# Reading a nanobody interface on archaeal uL13, residue by residue

## The site and the starting binder

The target is the large ribosomal subunit protein uL13 from Archaea. Its binding site poses a mixed chemical problem. Helices supply a greasy surface, with V13, A21, L25, V47, I51, L54, M78 and M82 among its residues, but positive charges (K22, R77, R87, R91) are scattered through and around it. A nearby loop, L83 to R87, adds a proline, a tryptophan and the acid D86. A binder has to bury oily side chains without stranding charges beside them.

Target sequence: MEKIYVDADMAIVGRLGTFVAKQLLRGSEVVVINSEKAIISGNSKMVVDNIRTLRQKGGSSQKGPKFPKLTDRLLKRMIRGMLPWDRAKGRDAFKRLRCFEGNPLTEEEQKKVKKLEMKVPAKYTTLKKVIELI

The binder is a nanobody, a single antibody domain that makes its contacts here through three loops, CDR1, CDR2 and CDR3. Residues are numbered straight along each chain as shown, not by an antibody scheme.

Starting binder sequence: QVQLQESGGGLVQPGGSLTLSCAASGYTYSGGPMGWFRQAPGKENEGVAAIASVFGITTYADSVKGRFTISRDNAKDTVYLRMNSLKPEDTAIYYCASGGFLDLDPEDVRYWGQGTQVTVSS

The predicted pose of the binder on its target:
């Protein structure tokens, strides 16, 4: 089982999530760092409004918030949506994913970190900004 | 088994609009991204748009950005493609797809619909 480290700084969530999902489904363990710096294309109002359309406020349960309050949990939840959750392999793959805010890695782990090459869009919103505005 | 039923295709003039829909059945849980691919006569299958099952993260082919909008109604297990400002080059059979990824790679798609024809001509 391979362990893969990925830096989410300025990484577009859709492309980052596709890469991560494919590695997880191959059987790899994946660690994502700098989750708060991952981006979604678009200005902050548009991005937040789109996310709010899927958010459910209130409900029959009073336990815990439905929307993640931390960027690493938000990113992990977004990647969950890119896995075949209707299959055991998708659910098992998700168990091999860990996301962190900031960079908790040791010096040796840092040498293994991959930075995905992406063109930064002209307008983008970080996950940190999403949490602040939601 | 997952089954995908497309609807909403047809003939439209350039500059017109159509909305395609794709109803999915047979899911136990949300099965990951859903999307649309298209194939014009004599051309290869190309990805058009995809949407994730959580928070609606979307991807669009460059050729349709700003003109097409993908959306998802999880309560109905239905995905929509709103197509505006249609051009003759958008003429194709449009296929609903499930089980792929947001990179629009047709080789990763698990389930295909039967397709619906969209024709844009004067």
């Amino acid at each position: 089982m391979e362990k893969i480290y990925v830096d989410a700084d300025m990484a577009i969530v859709g492309r980052l999530g596709t890469f991560v999902a494919k590695q997880l489904l191959r059987g790899s363990e994946v660690v994502v760092i700098n989750s708060e710096k991952a981006i979604i294309s678009g200005n902050s109002k548009m991005v937040v409004d789109n996310i709010r359309t899927l958010r459910q406020k209130g409900g029959s349960s009073q336990k815990g918030p439905k929307f993640p309050k931390l960027t690493d949990r938000l990113l992990k939840r977004m990647i969950r949506g890119m896995l075949p959750w209707d299959r055991a392999k998708g659910r098992d793959a998700f168990k091999r994913l860990r996301c962190f805010e900031g960079n908790p890695l040791t010096e040796e782990e840092q040498k293994k970190v991959k930075k995905l090459e992406m063109k930064v869009p002209a307008k983008y919103t970080t996950l940190k900004k999403v949490i602040e505005l939601i | 088994q997952v089954q995908l039923q497309e609807s909403g295709g047809g003939l439209v003039q350039p500059g017109g609009s159509l909305t395609l829909s794709c109803a999915a059945s047979g899911y136990t849980y949300s099965g990951g991204p859903m999307g649309w691919f298209r194939q014009a006569p004599g051309k290869e299958n190309e990805g058009v748009a995809a949407i994730a099952s959580v928070f609606g993260i979307t991807t669009y082919a460059d050729s349709v950005k700003g003109r097409f909008t993908i959306s998802r109604d999880n309560a109905k297990d239905t995905v929509y493609l709103r197509m505006n400002s249609l051009k003759p080059e958008d003429t194709a059979i449009y296929y609903c797809a499930s089980g792929g990824f947001l990179d629009l790679d047709p080789e990763d798609v698990r389930y295909w619909g039967q397709g619906t024809q969209v024709t844009v001509s004067s």

In the starting model, the binder's F55 (CDR2) lies against the target's F67, L74, R77 and M78, while F101 (CDR3) sits among T18, A21, K22 and L25. Two CDR3 acids, D103 and D108, form salt bridges with K22. S53 in CDR2 hydrogen-bonds to G81 twice, once backbone to backbone and once from its side chain to G81's backbone.

Both the complexes and the verdicts on binding come from computer models, not from experiments. Each round below makes one or two swaps in the current lead, which is the best design so far.

## The start of CDR3 and the edge of CDR1

Round 1 makes the swap G99N. G99 opens the CDR3 contact region and has no steady contact with the target, so the swap puts a polar side chain where there was none. For G99N, predicted binding to the target is far lower, and the starting design remains the current lead. The model does not settle on a reliable placement for the variant, so there are no contacts from which to draw a reason.

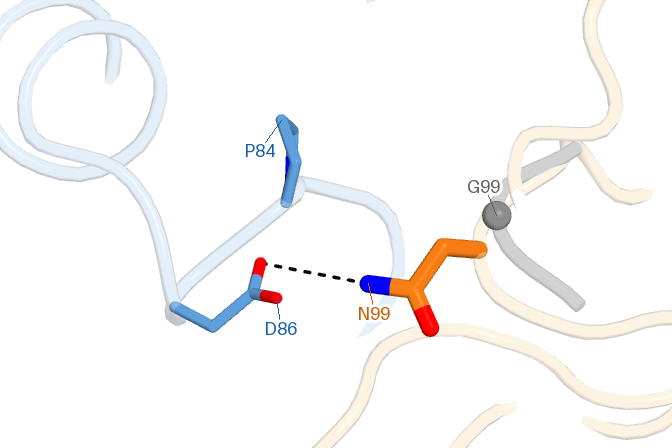
Close-up of G99N with the old side chain in gray, the new one in orange, and the target's P84 and D86 in blue. Throughout, dashed lines are the polar contacts of just the one model drawn; the text goes by what most predictions agree on, which may be fewer bonds.

Round 2 combines P33F and I57T. P33, in CDR1, rests against the target's M82; I57, in CDR2, covers M78 and M82. Once both swaps are made, the binder is predicted to grip the target far more loosely than the current lead does, so neither is kept. Again there is no trustworthy pose. Threonine is smaller and more polar than isoleucine, which probably suits two methionines less well, but the pair cannot be separated.

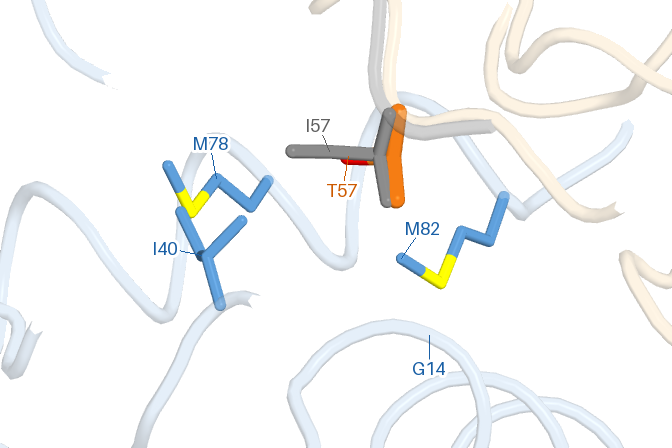
Close-up of I57T, laid onto the earlier design's pose, with the target's G14, I40, M78 and M82.

Round 3 combines Y29F in CDR1 with R110E near the end of CDR3. Neither Y29 nor R110 has a steady contact beforehand. For the Y29F, R110E variant, the predicted strength of binding grows, and it becomes the current lead. E110 now forms a salt bridge with the target's R87, while F29 only grazes D86. The backbone hydrogen bonds from S30 to W85 and D86 disappear. Replacing a positive charge with a negative one near an arginine is the likelier source of the gain, though this round alone cannot prove it.

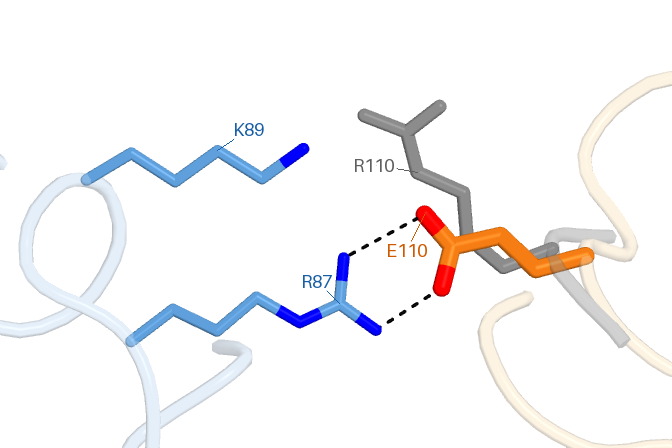
Close-up of R110E with the target's R87 and K89.

## Around P84 and L54

Round 4 returns to G99N, now in the new lead. G99 still has no steady contact. If G99N is applied to this binder, binding is predicted to stay flat, and the lead is unchanged. N99 makes only a slight contact with the target's P84, which fits a neutral result. Why the same swap looked so harmful in the starting design is not something the contacts explain.

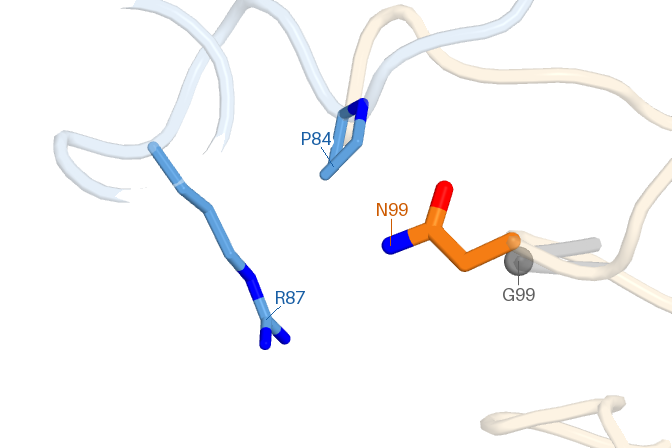
Close-up of G99N with the target's P84 and R87.

Round 5 is G56N, in CDR2. G56 lightly touches the target's L54. In the G56N variant, predicted recognition of the target is intact, about level with the current lead, which stays as it is. N56 now lies more fully against L54, but a polar amide probably gains little from a leucine.

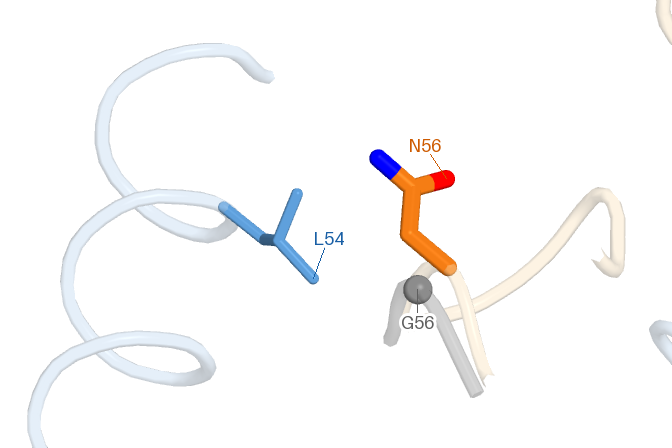
Close-up of G56N with the target's L54.

## The F101 pocket and its neighbors

Round 6 combines F29G and F101S. F29 grazes the target's D86; F101 is buried against T18, A21, K22 and L25. For this pair, predicted binding is far lower, and the lead stands. No dependable pose emerges. Serine is small and polar, so it probably cannot replace the greasy surface of a phenylalanine, although F29G changes at the same time.

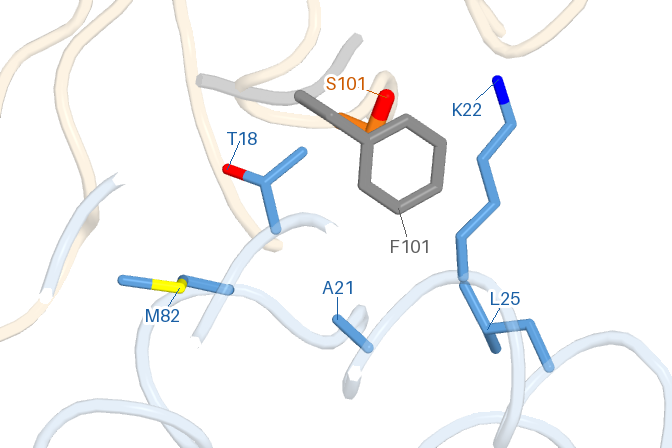
Close-up of F101S with the target's T18, A21, K22, L25 and M82.

Round 7 combines L102I and E110W. L102 sits against the target's G14 and M82, and its backbone hydrogen-bonds to T18; E110 holds its salt bridge with R87. Once these swaps are made, the binder is predicted to grip the target much more loosely than the current lead does, and both are dropped. The variant has no reliable pose. Tryptophan carries no charge to pair with R87, which may be part of the cost; the share due to L102I is unknown.

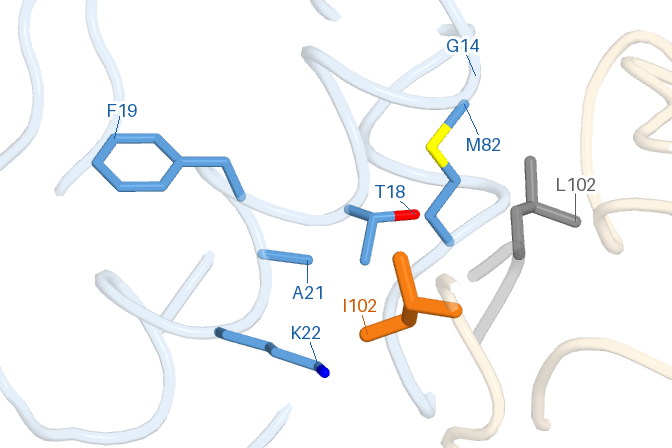
Close-up of L102I, laid onto the earlier design's pose, with the target's G14, T18, F19, A21, K22 and M82.

Round 8 combines F29G with F101H. The old contacts are those of round 6: F29 brushing D86, and F101 among T18, A21, K22 and L25. For the F29G, F101H variant, the predicted strength of binding shrinks sharply, and the lead is kept. This time there is a pose to read. H101 keeps T18 and K22 but loses A21 and L25, and G29 touches nothing steadily. S30 gains a backbone hydrogen bond with D86, and E110 gains a salt bridge with K89, yet neither rescues the design. Histidine is more polar than phenylalanine, so it is probably a poorer partner for the oily part of this pocket.

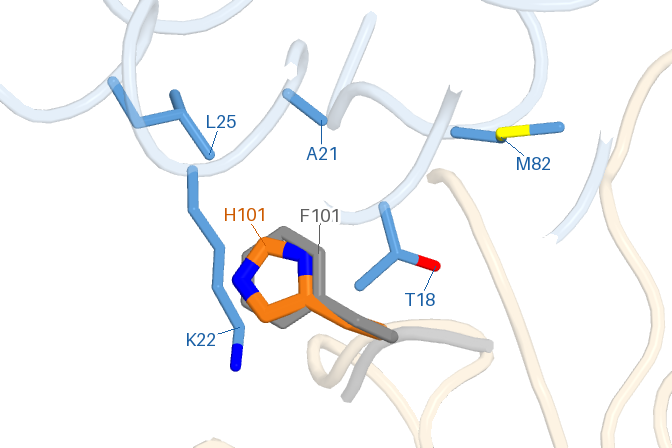
Close-up of F101H with the target's T18, A21, K22, L25 and M82.

Round 9 combines S53R in CDR2 with E110A in CDR3. S53 makes its two hydrogen bonds to G81, and E110 its salt bridge with R87. If both swaps are applied to the binder, binding is predicted to go down by a wide margin, and the lead remains. There is no confident placement to inspect. Alanine cannot form a salt bridge with R87, a plausible part of the loss, but the bulky, charged R53 arrives with it.

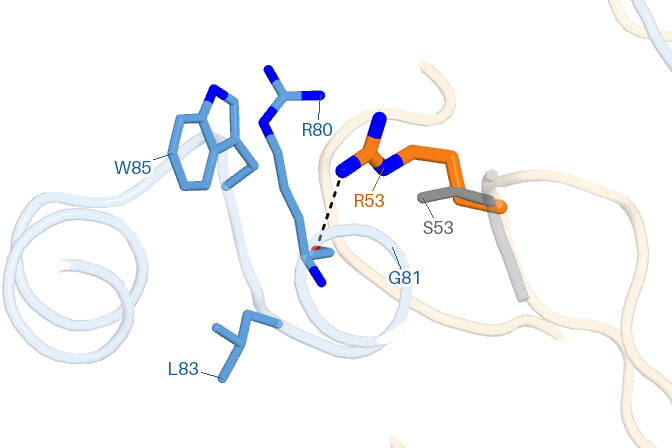
Close-up of S53R with the target's R80, G81, L83 and W85.

## Position 55 at the tip of CDR2

Round 10 is F55I, a single swap. F55 lies against the target's F67, L74, R77 and M78. In the F55I variant, predicted recognition of the target is better, and I55 enters the current lead. I55 keeps F67, R77 and M78, gives up L74 and picks up I51, while its backbone hydrogen-bonds to N50. A smaller, aliphatic side chain seems to suit this patch better than an aromatic ring.

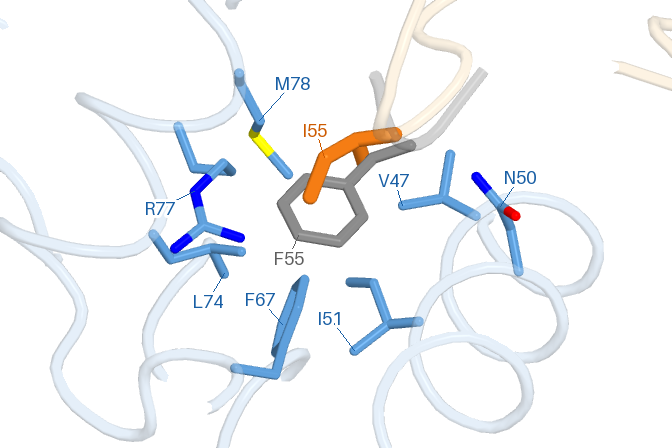
Close-up of F55I with the target's V47, N50, I51, F67, L74, R77 and M78.

Round 11 combines P33I with I55F, which puts the original phenylalanine back. P33 rests on M82; I55 has the contacts just described. For P33I with I55F, predicted binding is lower, and the lead holds. I33 still sits on M82, and F55 returns to F67, L74, R77 and M78. G32 gains a backbone hydrogen bond with L83, E110 gains a salt bridge with K89, and I57 loses V13. The result agrees with round 10 on position 55, though P33I may also contribute.

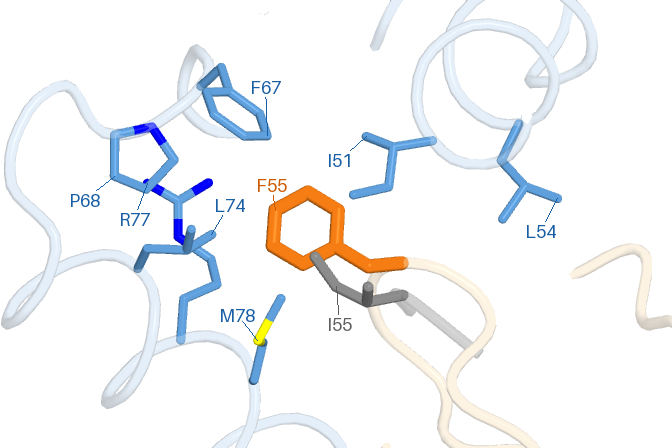
Close-up of I55F with the target's I51, L54, F67, P68, L74, R77 and M78.

## The helix side: L102, S53 and Y111

Round 12 combines L102W and E110Y. In this lead, L102 packs against the target's M82, and E110 pairs with R87. Once L102W and E110Y are made, the binder is predicted to hold the target far more loosely than the current lead does, so they are not carried forward. The whole pose shifts. W102 leans on G14 instead of M82, and Y110 sits against P84 with no salt bridge. Y111 gains contacts with D86 and R87, but S53 loses both hydrogen bonds to G81, and I55 loses R77. The larger W102 may force the shift, but the pairing leaves that open.

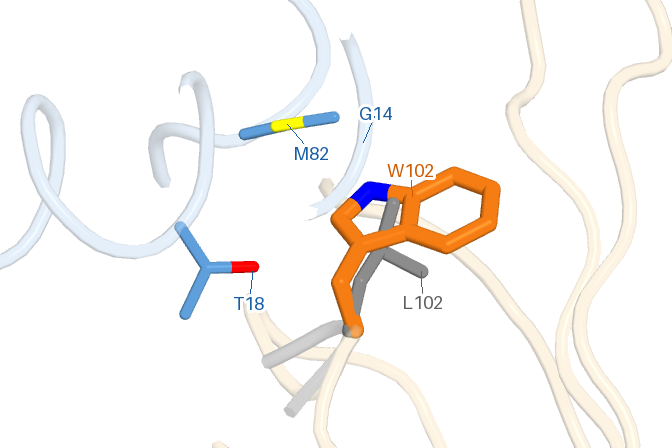
Close-up of L102W with the target's G14, T18 and M82.

Round 13 combines S53T with Y111T. S53 makes its two hydrogen bonds to G81, and Y111, late in CDR3, just brushes R87. For the S53T, Y111T variant, the predicted strength of binding shrinks greatly, and the lead survives. T53 keeps both hydrogen bonds, while T111 touches nothing steadily. Losing the tyrosine's large aromatic side chain is therefore the more visible change, but so slight a contact hardly accounts for so large a drop.

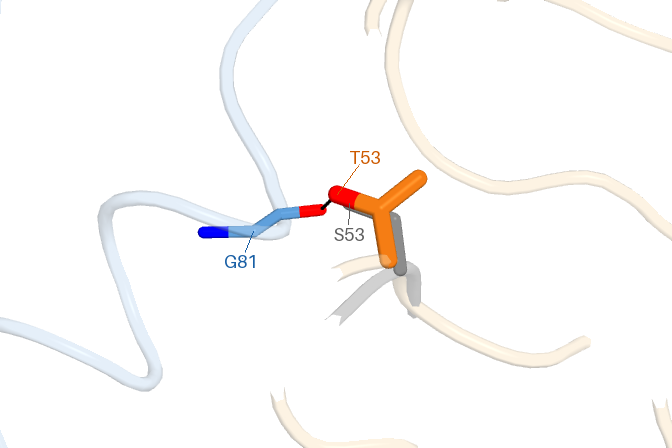
Close-up of S53T with the target's G81.

## The middle of CDR3 near K22

Round 14 is D105R. D105 has no steady contact with the target. If D105R is applied to the binder, binding is predicted to go up, and R105 joins the current lead. The contacts do not explain this. R105 lies close to K22, and two positive charges would be expected to repel each other.

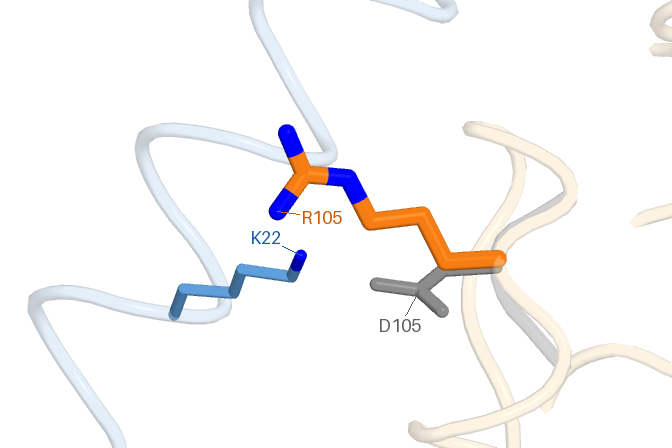
Close-up of D105R with the target's K22.

Round 15 tries G99N once more, with G99 still free of steady contacts. In the G99N variant, predicted recognition of the target is intact but no better, so the lead keeps its glycine. N99 now hydrogen-bonds to D86. One added polar contact at this edge apparently brings no clear net benefit.

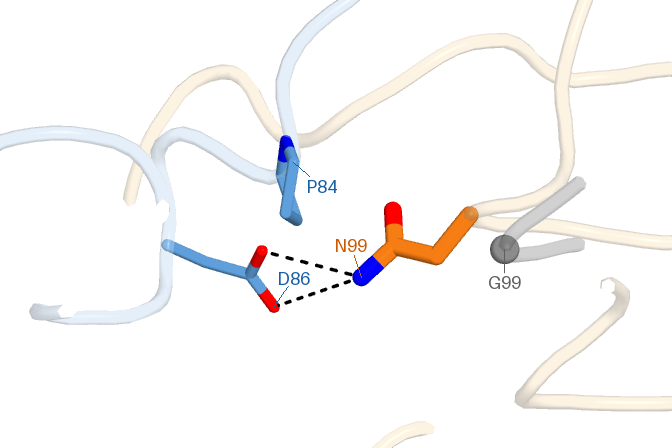
Close-up of G99N with the target's P84 and D86.

## CDR1 and the loop around D86 and R87

Round 16 is P33H alone, and P33 again rests on M82. For P33H, predicted binding is far lower, and the lead stays put. The model gives no reliable pose. Histidine is more polar than proline, which probably makes it a worse neighbor for a methionine.

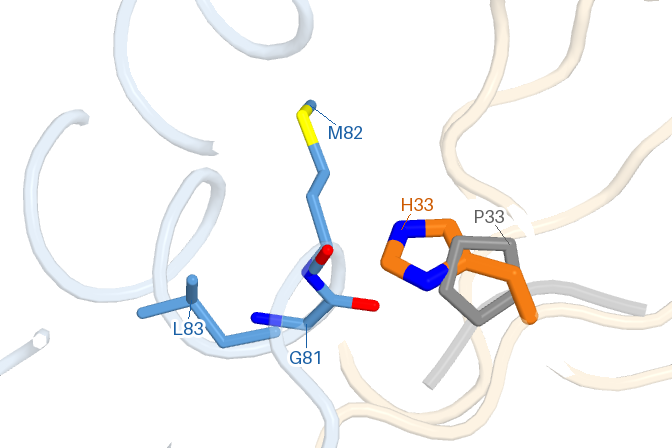
Close-up of P33H, laid onto the earlier design's pose, with the target's G81, M82 and L83.

Round 17 combines G99N and G100M. Neither glycine has a steady contact. Once both swaps are made, the binder is predicted to grip the target more tightly than the current lead does, and the pair is carried forward. N99 rests on P84 and hydrogen-bonds to D86; M100 touches nothing steadily. Elsewhere F29 reaches R91, S30 regains its backbone hydrogen bond with D86, and P33 adds G81, while F101 lets go of A21. Since G99N alone is neutral in this same lead, the gain depends on M100, by itself or together with N99. With no contact of its own, M100 may act indirectly, but the model does not show how.

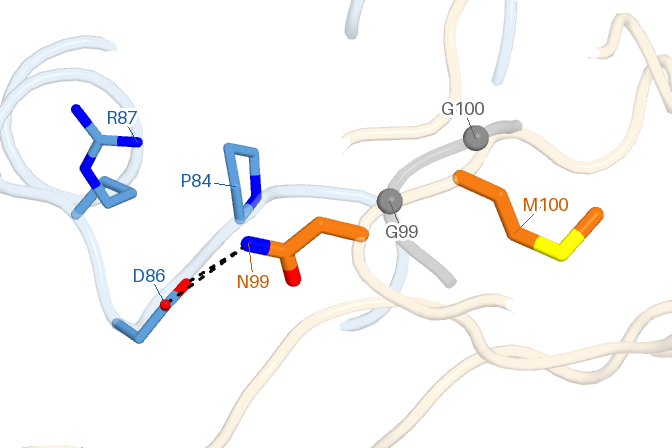
Close-up of G99N and G100M with the target's P84, D86 and R87.

Round 18 is E110K. E110 forms its salt bridge with R87, although it also lies near the like-charged D86. For the E110K variant, the predicted strength of binding shrinks, and E110 is retained. K110 now sits near R87, positive beside positive, which is the likely reason. Y27 also loses D86, F29 loses R91, and P33 loses G81.

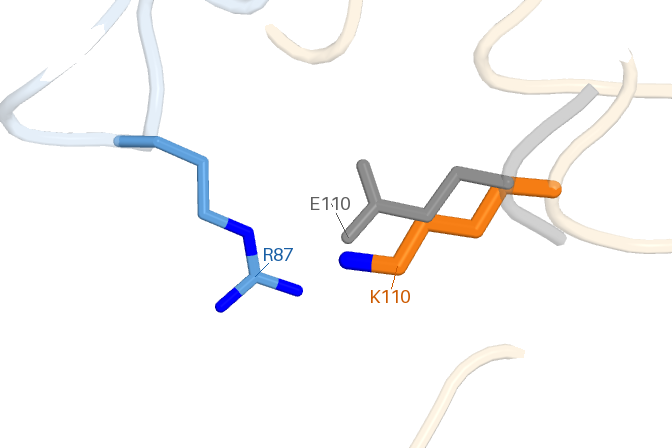
Close-up of E110K with the target's R87.

## The finished interface

The best design overall is therefore the lead from round 17. It differs from the start by Y29F, F55I, G99N, G100M, D105R and R110E, and is predicted to bind far better.

Final binder sequence: QVQLQESGGGLVQPGGSLTLSCAASGYTFSGGPMGWFRQAPGKENEGVAAIASVIGITTYADSVKGRFTISRDNAKDTVYLRMNSLKPEDTAIYYCASNMFLDLRPEDVEYWGQGTQVTVSS

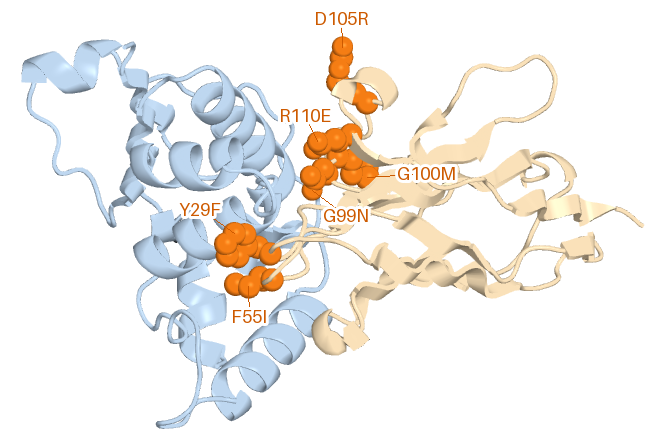
The whole final complex, with the target in pale blue, the binder in pale orange, and the side chains that differ from the start shown as orange spheres.

## What this target wants from a binder

The predictions favor oily side chains over the helices. F101 belongs against T18, K22 and L25: serine and histidine there both coincide with large predicted losses, though F29G accompanies each. At position 55, isoleucine is favored over phenylalanine. I57 covers several greasy residues, including V13, I40 and M78, and deserves caution, since its only replacement, threonine, was tried alongside P33F. P33 is best left alone: histidine fails there by itself, while phenylalanine and isoleucine do poorly only in company.

Near R87, the predictions favor an acid. Lysine at 110 is worse on its own, and tryptophan, alanine and tyrosine all appear in losing pairs. D103 and D108 both pair with K22 in the final model, but neither was tested.

Other positions call for more restraint. S53, L102 and Y111 were changed only in pairs that lost, so keeping them is prudent rather than proven. G56 tolerates asparagine without benefit. N99 helps only alongside M100, and R105 is favored for reasons the contacts do not reveal. The designs to avoid, on this evidence, put polar groups in the greasy pocket or a positive charge beside R87.